# Editing a nanobody against a phage tail lysozyme domain-containing protein

The target is a phage tail lysozyme domain-containing protein from Eumetazoa: MLLTIIVFGLVAQHFLGCDADSPYTPKGKGGDVVADVVEMINSLGIFPNDHKFLCRVAWVESKYGVAPGTYRPSYYGGIWQVDAIGYRETVIQQGLRKYWDRIKERLHIDWEKTSWSDLEKPLYSGLAARLFLARIPAPIPADLTAQAQYWKKYYNTSAGKGTVQKFINDVKQATGCAA

The starting nanobody, numbered sequentially rather than by an antibody scheme, is: EVQLLESGGGLVQAGDSLRLSCAASGRTSSILSMGWFRQAPGKEREFVAAISWSGGSTYYADSVKGRFTISRDNAKNTVYLQMNSLKPEDTAIYYCAAALYEARRSARRTWAYPYWGQGTQVTVSS

Co-folded model of the target and the binder:
Amino acid sequence: MLLTIIVFGLVAQHFLGCDADSPYTPKGKGGDVVADVVEMINSLGIFPNDHKFLCRVAWVESKYGVAPGTYRPSYYGGIWQVDAIGYRETVIQQGLRKYWDRIKERLHIDWEKTSWSDLEKPLYSGLAARLFLARIPAPIPADLTAQAQYWKKYYNTSAGKGTVQKFINDVKQATGCAA
Amino acid sequence: EVQLLESGGGLVQAGDSLRLSCAASGRTSSILSMGWFRQAPGKEREFVAAISWSGGSTYYADSVKGRFTISRDNAKNTVYLQMNSLKPEDTAIYYCAAALYEARRSARRTWAYPYWGQGTQVTVSS
């Protein structure tokens, strides 16, 4: 009778084949969907190696979308928590055109015609985050401490509530592609 | 735009072999992954096999591993599925699928492939 065996058996019977959410599933979550999104973005062949940074941001910002409040009324930033202003930068900055073209060519997404509410889909949240980062002239560093400083400076910014130490501590406890 | 056309299906007996072909046309130079899926009556479409361009990596469903082989011919933009030791439970419509990015982790997922053929019927009688 139960359609879901709660992780421990009974409820999941109705969700046998409980595959991870797809990158296109609205309000999708989990480490597997983040790993899938990062693989799809990396496979575009146009973004420099980010040294796991995109994975780490997904973990720090929302615990791969599992954190309470990731998906909330009137906020559409998704797993990577890209706010409305950050999203708008990704659709108006003409220096991003080569990335928009590649995304359209390979993923069939016309980025300029998306909306902020599309970021409830994991792939779109990840693309927005990666496009946002592509605007930054400074390359994404490989070292964890340098990444935390980079995240605080450019992604969370001085006005945000996160700290360099929070990023470091979160990543040290990460599982999946952020580890 | 990529178009895919499957061929090679038919009626065979258990234990026989068949070779399916999937000919790609259109923007074929952009294809970086191709796969085979199948759908039996009343069932969900399921993964069979996939091949990616990078390193020639191949992926197989457990139910066909050791019996089916996926291969490609880049000169003809064609992917093949050699199906040996066929069983009645292999009866299905077989679909070819393609992606313009390299699907590795996602190679087994239908959502990874934007392009699909119309399918070819394989029927295995006991």

All structures and binding changes here are computed predictions, not laboratory measurements.

## Step 1: L100I, R105E and P114A

This variant is predicted to bind far less strongly than the starting design, which remains the current lead. All three edits fall in CDR3, the binder's third binding loop. Before editing, binder L100 rests against target R106, and binder P114 against target H108. Binder R105 forms salt bridges, pairings of opposite charges, with target D32 and D36, and lies along A35 and E39.

The variant cannot be placed reliably, so its contacts are unknown. A glutamate facing that acidic helical surface is plausibly repelled, though the other edits may contribute.

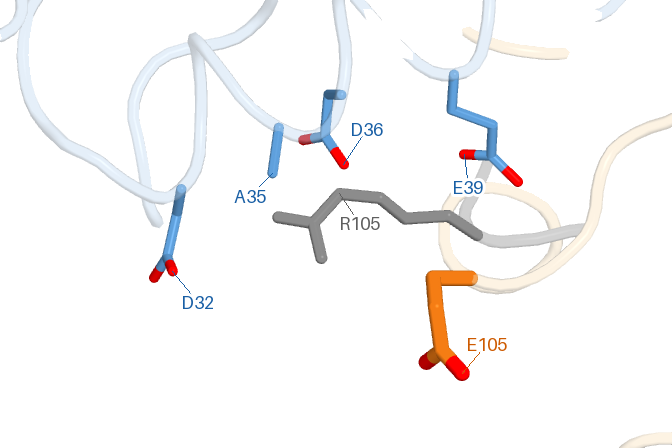
Binder edit R105E is shown with the old side chain in gray, the new one in orange, and target D32, A35, D36 and E39 in blue. Here and below, any dashes link polar atoms that lie close in one sampled model; the description keeps to bonds found in a majority of the models.

## Step 2: R105T and W111F

Relative to the current lead, this pair lowers predicted affinity and is dropped. Binder T105 hydrogen-bonds to target D36 and E39, but a short, neutral side chain cannot replace arginine's salt bridges. Further along CDR3, binder W111 covers the target's S22, P23 and Y24 loop along with D36 and M40. The smaller phenylalanine loses Y24 and M40.

Elsewhere, new backbone hydrogen bonds appear, but target D19 loses its salt bridge to binder R109 and ends up near the similarly charged binder E44. Poorer charge pairing is a reasonable explanation.

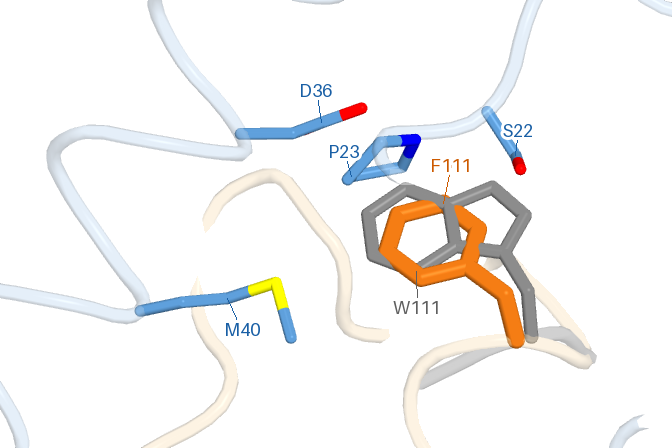
W111F is shown beside target S22, P23, D36 and M40, with the old binder laid onto the new pose.

## Step 3: S106D and R109F

These edits are expected to weaken binding greatly, so the current lead stands. Binder S106 normally hydrogen-bonds to target E39, while binder R109 pairs with target D19. No dependable complex emerges after the change. Adding a negative charge beside E39 while removing a positive one probably suits this acidic surface poorly.

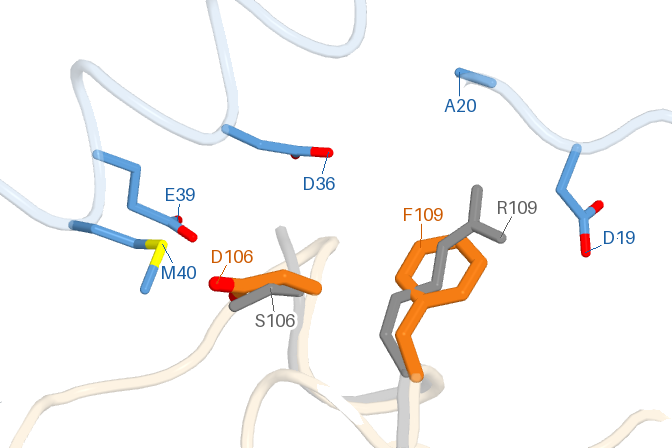
S106D and R109F are laid onto the earlier design's pose, near target D19, D36 and E39.

## Step 4: L100S, T110N and P114N

This variant is predicted to bind more strongly, and it becomes the current lead with all three edits. Binder L100 can hydrogen-bond to target R106 only through its own backbone. Serine stays against R106 and brings a hydroxyl that bonds to the target's R106 backbone and to H108.

Binder N114 touches target H108 as proline did, and binder position 110 has no lasting contact before or after. Binder L32, in CDR1, now meets target R106, and the backbone of binder R104 bonds to target E39. Meanwhile, binder W111 and Y115 ease away from target Y24 and H108, respectively. Serine's new bonds are an attractive explanation, but the three edits cannot be separated.

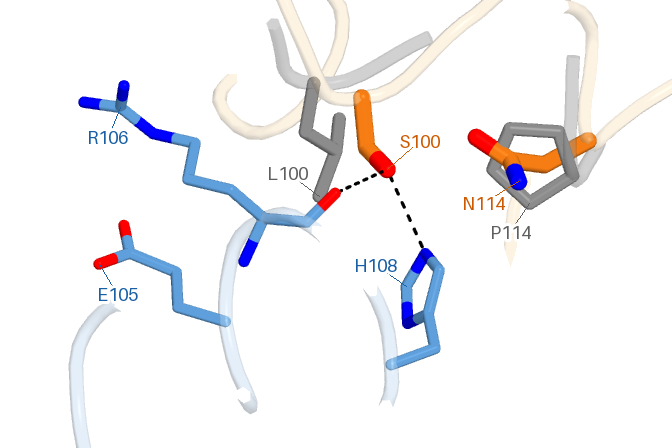
L100S and P114N are shown with target E105, R106 and H108.

## Step 5: L32E and Y101W

With the current lead as the baseline, these edits lower computed affinity and are not kept. Binder E32 turns leucine's contact with target R106 into a salt bridge. In CDR3, binder Y101 lies against target M40, S43 and L107, and the larger tryptophan adds E39.

These apparent gains do not explain the loss. One possibility is that the salt bridge fails to repay the cost of pulling water away from its charges.

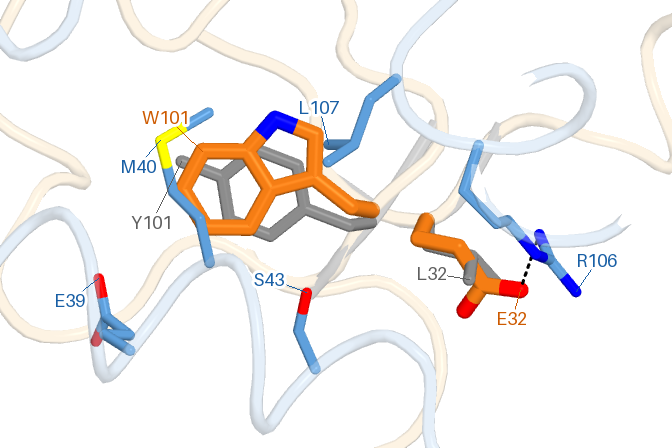
Y101W and L32E are shown near target E39, M40, S43, R106 and L107, with the old binder laid onto the new pose.

## Step 6: Y101F and W111F

This pair is expected to leave binding about as it is, and the current lead is retained. Binder F101 keeps target M40 and S43 but loses L107. Binder F111 keeps target S22, P23 and D36 and adds Y24, while binder R109 gains a hydrogen bond to the backbone of target A20. In this setting, plain aromatic rings seem sufficient, without tyrosine's hydroxyl or tryptophan's extra bulk.

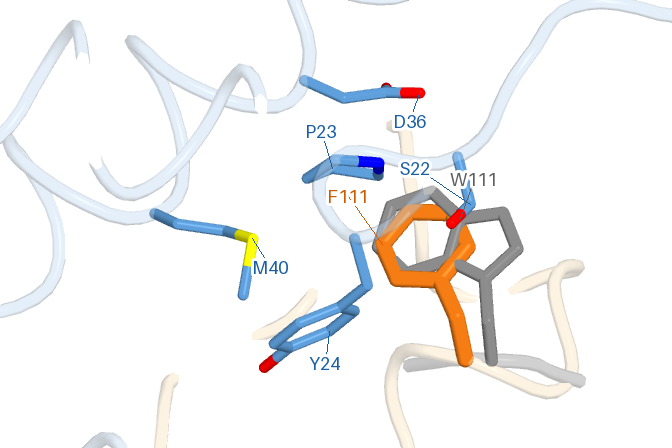
W111F is shown with target S22, P23, Y24, D36 and M40.

## Step 7: R104I, R105S and N114T

As modelled, this variant binds far less strongly, and it is set aside. Binder I104 preserves the backbone bond to target E39, and binder T114 still touches target H108. Binder S105 bonds to E39 but gives up the salt bridges to target D32 and D36. Binder S100 also loses its bond to the target's R106 backbone. Removing two arginines likely costs much of the attraction to the acidic helix.

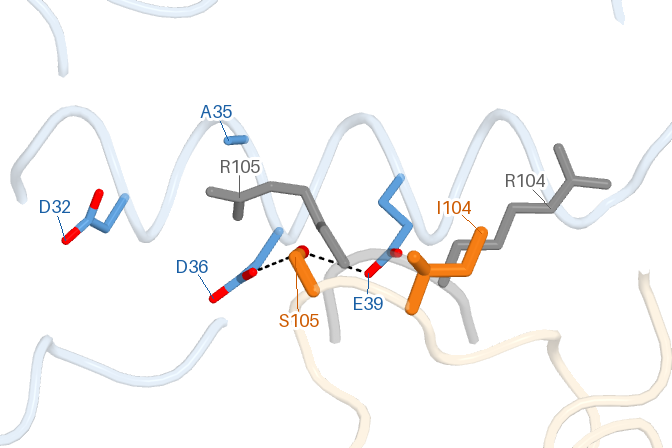
R105S and R104I are shown with target D32, A35, D36 and E39.

## Step 8: S106N and Y115F

Against the current lead, these edits sharply lower predicted affinity and are dropped. Binder N106 leans on target D36 and abandons serine's hydrogen bonds to E39. Binder F115 sits more closely against target H108, which the tyrosine only grazes.

Binder S100 and R105 also lose their hydrogen bonds to the target backbone. The longer asparagine may fit poorly and disturb the loop, although a role for Y115F cannot be excluded.

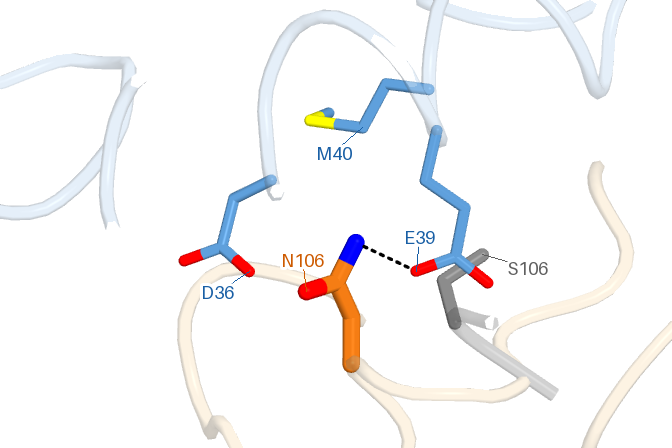
S106N is shown with target D36, E39 and M40.

## Step 9: R105L and Y115P

This pair is expected to weaken binding greatly and is not carried forward. Binder L105 retains contact with target A35 and E39, much like arginine's hydrocarbon stem, but has no charged tip for D32 and D36. Binder P115 loses even the faint contact with target H108, and proline may strain the backbone. Nonpolar contact alone appears insufficient at binder position 105.

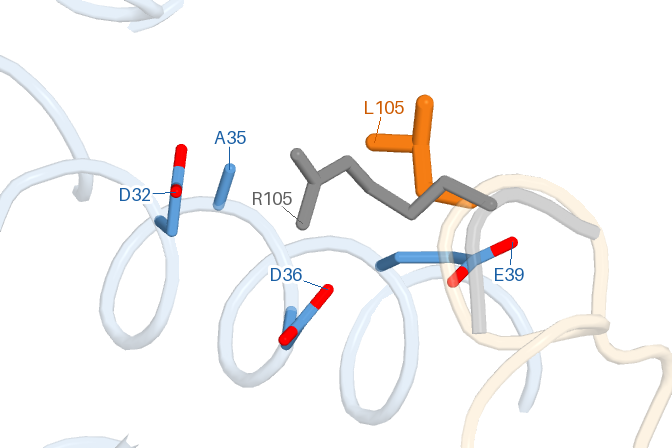
R105L is shown with target D32, A35, D36 and E39.

## Step 10: L32A and R105W

The variant is predicted to bind far less strongly, leaving the current lead in place. Alanine shortens the binder side chain that meets target R106, and tryptophan puts a rigid, neutral ring where arginine pairs with target D32 and D36. Either could hurt, but the modelled complex is too uncertain to reveal new contacts.

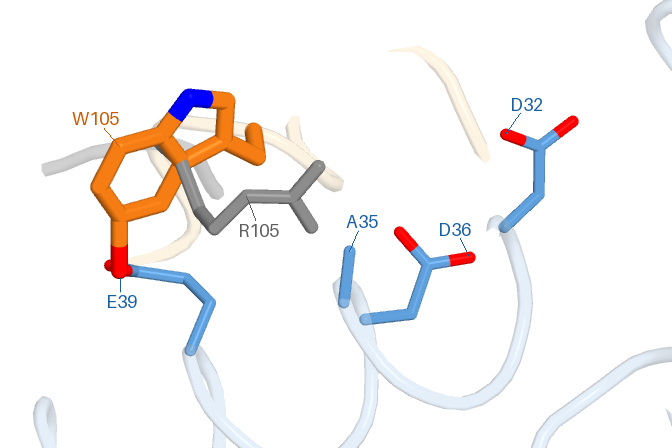
R105W is shown with target D32, A35, D36 and E39.

## Step 11: Y101G and R104E

Compared with the current lead, this pair greatly lowers computed affinity and is discarded. Glycine removes the binder ring that covers target M40, S43 and L107, and makes the loop more flexible. Binder R104 bonds to target E39 through its backbone, but glutamate here would bring like charges close together. With no trustworthy placement of the variant, both explanations remain inferences.

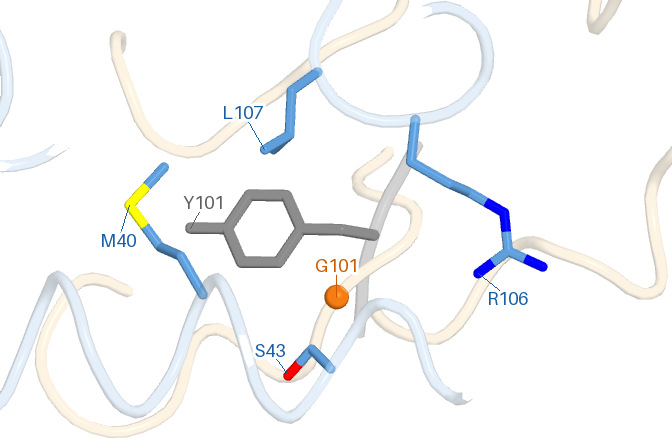
Y101G is shown with target M40, S43, R106 and L107.

## Step 12: R105F and Y115N

These edits are expected to weaken binding severely, and neither is kept. Binder F105 only brushes target A35, D36 and E39, while binder N115 has no stable partner. Binder Y101 also slips off target S43. Binder R109 picks up a salt bridge to target D36, but that apparently cannot make up for the network lost with R105.

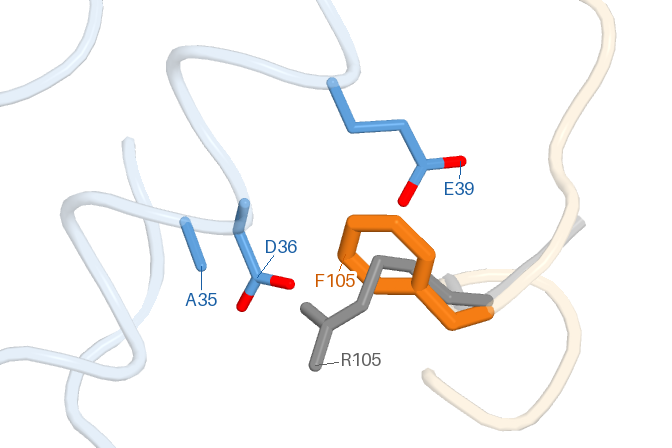
R105F is shown near target A35, D36 and E39, with the old binder laid onto the new pose.

## Step 13: S100L and A103P

This variant is predicted to bind far less strongly, so the current lead stays. The restored binder L100 touches target R106 and H108 without serine's hydrogen bonds. Binder P103, like alanine, hardly reaches target E39. Binder L32 and Y101 lose contact with target R106 and L107, respectively. This suggests that serine helps seat the binder here, although proline could also alter the loop.

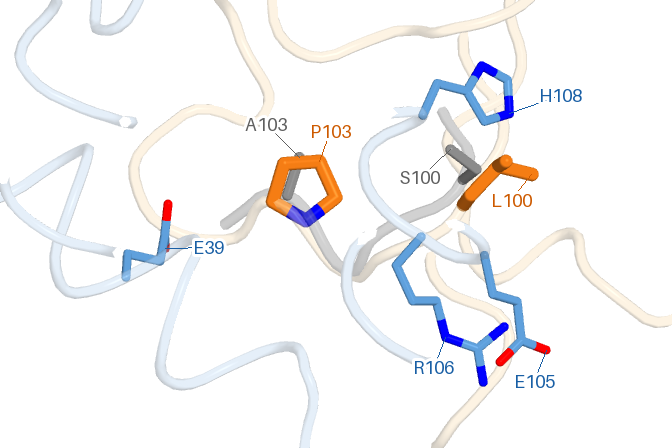
S100L and A103P are shown with target E39, E105, R106 and H108.

## Step 14: S100L, R105T and W111F

Relative to the current lead, these edits greatly lower predicted affinity and are dropped. The binder loses both the hydroxyl that bonds to target R106 and H108 and the charge that pairs with target D32 and D36. No reliable arrangement is found for the variant. Since W111F is tolerated in step 6, the other two edits are the likelier causes.

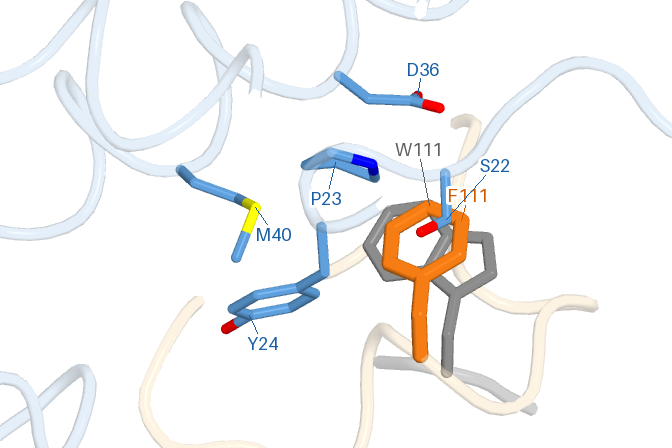
W111F is shown beside target S22, P23, Y24, D36 and M40.

## Step 15: Y101H and R105Y

This pair is expected to weaken binding greatly and is set aside. Histidine offers a smaller, more polar ring to target M40 and L107, and tyrosine cannot reproduce arginine's salt bridges to target D32 and D36. The new contacts are unresolved, but the outcome fits the earlier losses whenever binder R105 is replaced.

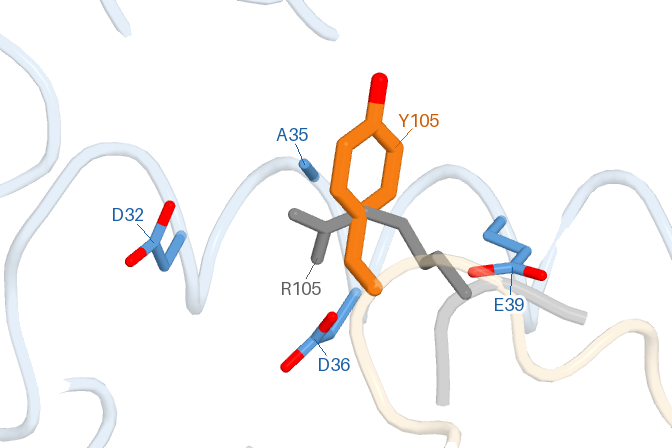
R105Y is shown with target D32, A35, D36 and E39.

## Step 16: Y101W and A103P

This variant is predicted to bind more strongly, and both edits enter the current lead. Binder W101 keeps target M40, S43 and L107 and extends to E39. Binder P103 still only skims E39, so any benefit may come from stiffening the loop. Binder S106 gains a hydrogen bond to target D36, while binder W111 and Y115 settle back against target Y24 and H108, respectively.

Each edit has already appeared in a losing variant, Y101W in step 5 and A103P in step 13. Their partners there, L32E and S100L, may have caused those losses, or tryptophan and proline may work best together.

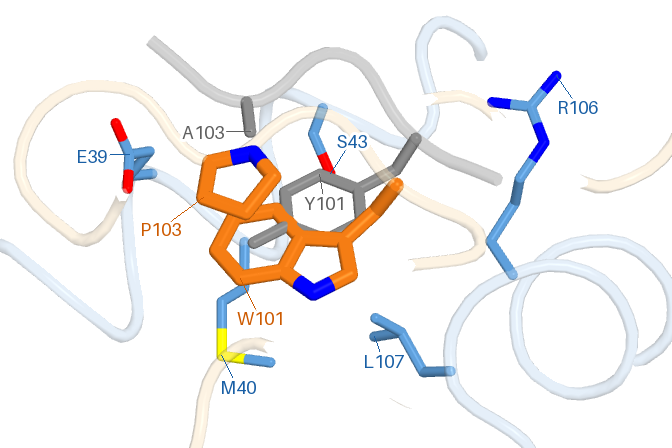
Y101W and A103P are shown with target E39, M40, S43, R106 and L107.

## Step 17: S100N and R109T

With the new current lead as the baseline, these edits sharply lower computed affinity and are not kept. Binder N100 touches target R106 but loses serine's hydrogen bonds, suggesting that polarity needs the proper reach. Binder position 109 has no lasting contact either way, though its charge could matter at a distance.

The whole binder shifts. Its R27 gains a salt bridge to target E105, but its L32 leaves target R106, and its W101 trades target S43 and L107 for D36.

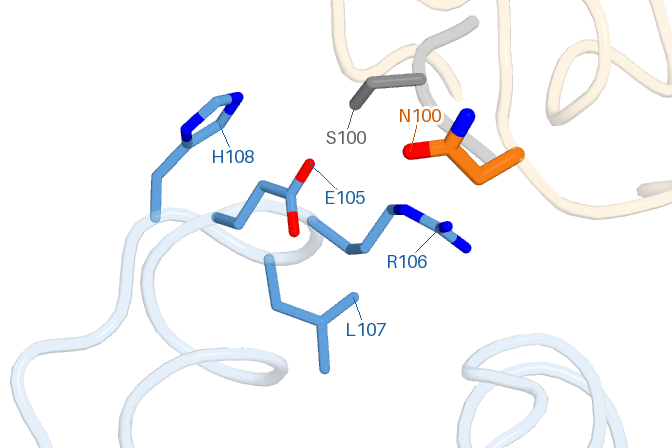
S100N is shown with target E105, R106, L107 and H108.

## Step 18: R104E, R109S and W111F

These edits are expected to weaken binding greatly, so the current lead is unchanged. Beforehand, binder R104 bonds to target E39 only through its backbone, binder R109 has no regular partner, and binder W111 spans target S22, P23, Y24, D36 and M40. The variant yields no credible complex. Removing two positive charges and adding a negative one may weaken longer-range attraction to this acidic surface.

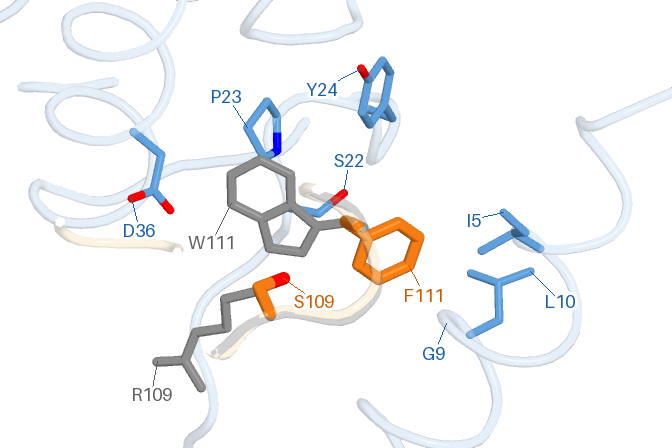
W111F and R109S are laid onto the earlier design's pose, with target residues including S22, P23, Y24 and D36.

## The final design and what this target favors

The best design comes from step 16. It carries L100S, Y101W, A103P, T110N and P114N, has a confidently modelled interface, and is predicted to bind far more strongly than the start.

Its sequence is: EVQLLESGGGLVQAGDSLRLSCAASGRTSSILSMGWFRQAPGKEREFVAAISWSGGSTYYADSVKGRFTISRDNAKNTVYLQMNSLKPEDTAIYYCAAASWEPRRSARRNWAYNYWGQGTQVTVSS

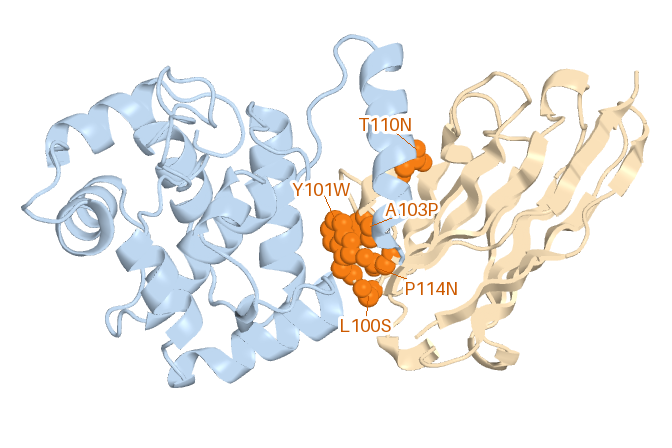
The final complex is shown with the target in pale blue, the binder in pale orange, and side chains that differ from the start as orange spheres.

Because the edits always come in groups, preferences at single positions are inferred. Against the target's acidic D32, D36 and E39, the predictions favor arginine at binder position 105 for salt bridges and a small serine at 106 for hydrogen bonds. Against target R106 and H108, they favor serine at binder position 100, supported by binder L32, N114 and Y115.

They also favor aromatic rings at binder position 101, over target M40 and L107, and at binder position 111, over target S22 to Y24. The best design has tryptophan at both, with proline at binder position 103, although phenylalanines are tolerated in step 6.

On the binder, the predictions argue against replacing R105, removing the ring at 101, enlarging either serine, or adding acidic side chains at 104 to 106. They also favor keeping R104 and R109, whose positive charges may help even without a lasting salt bridge.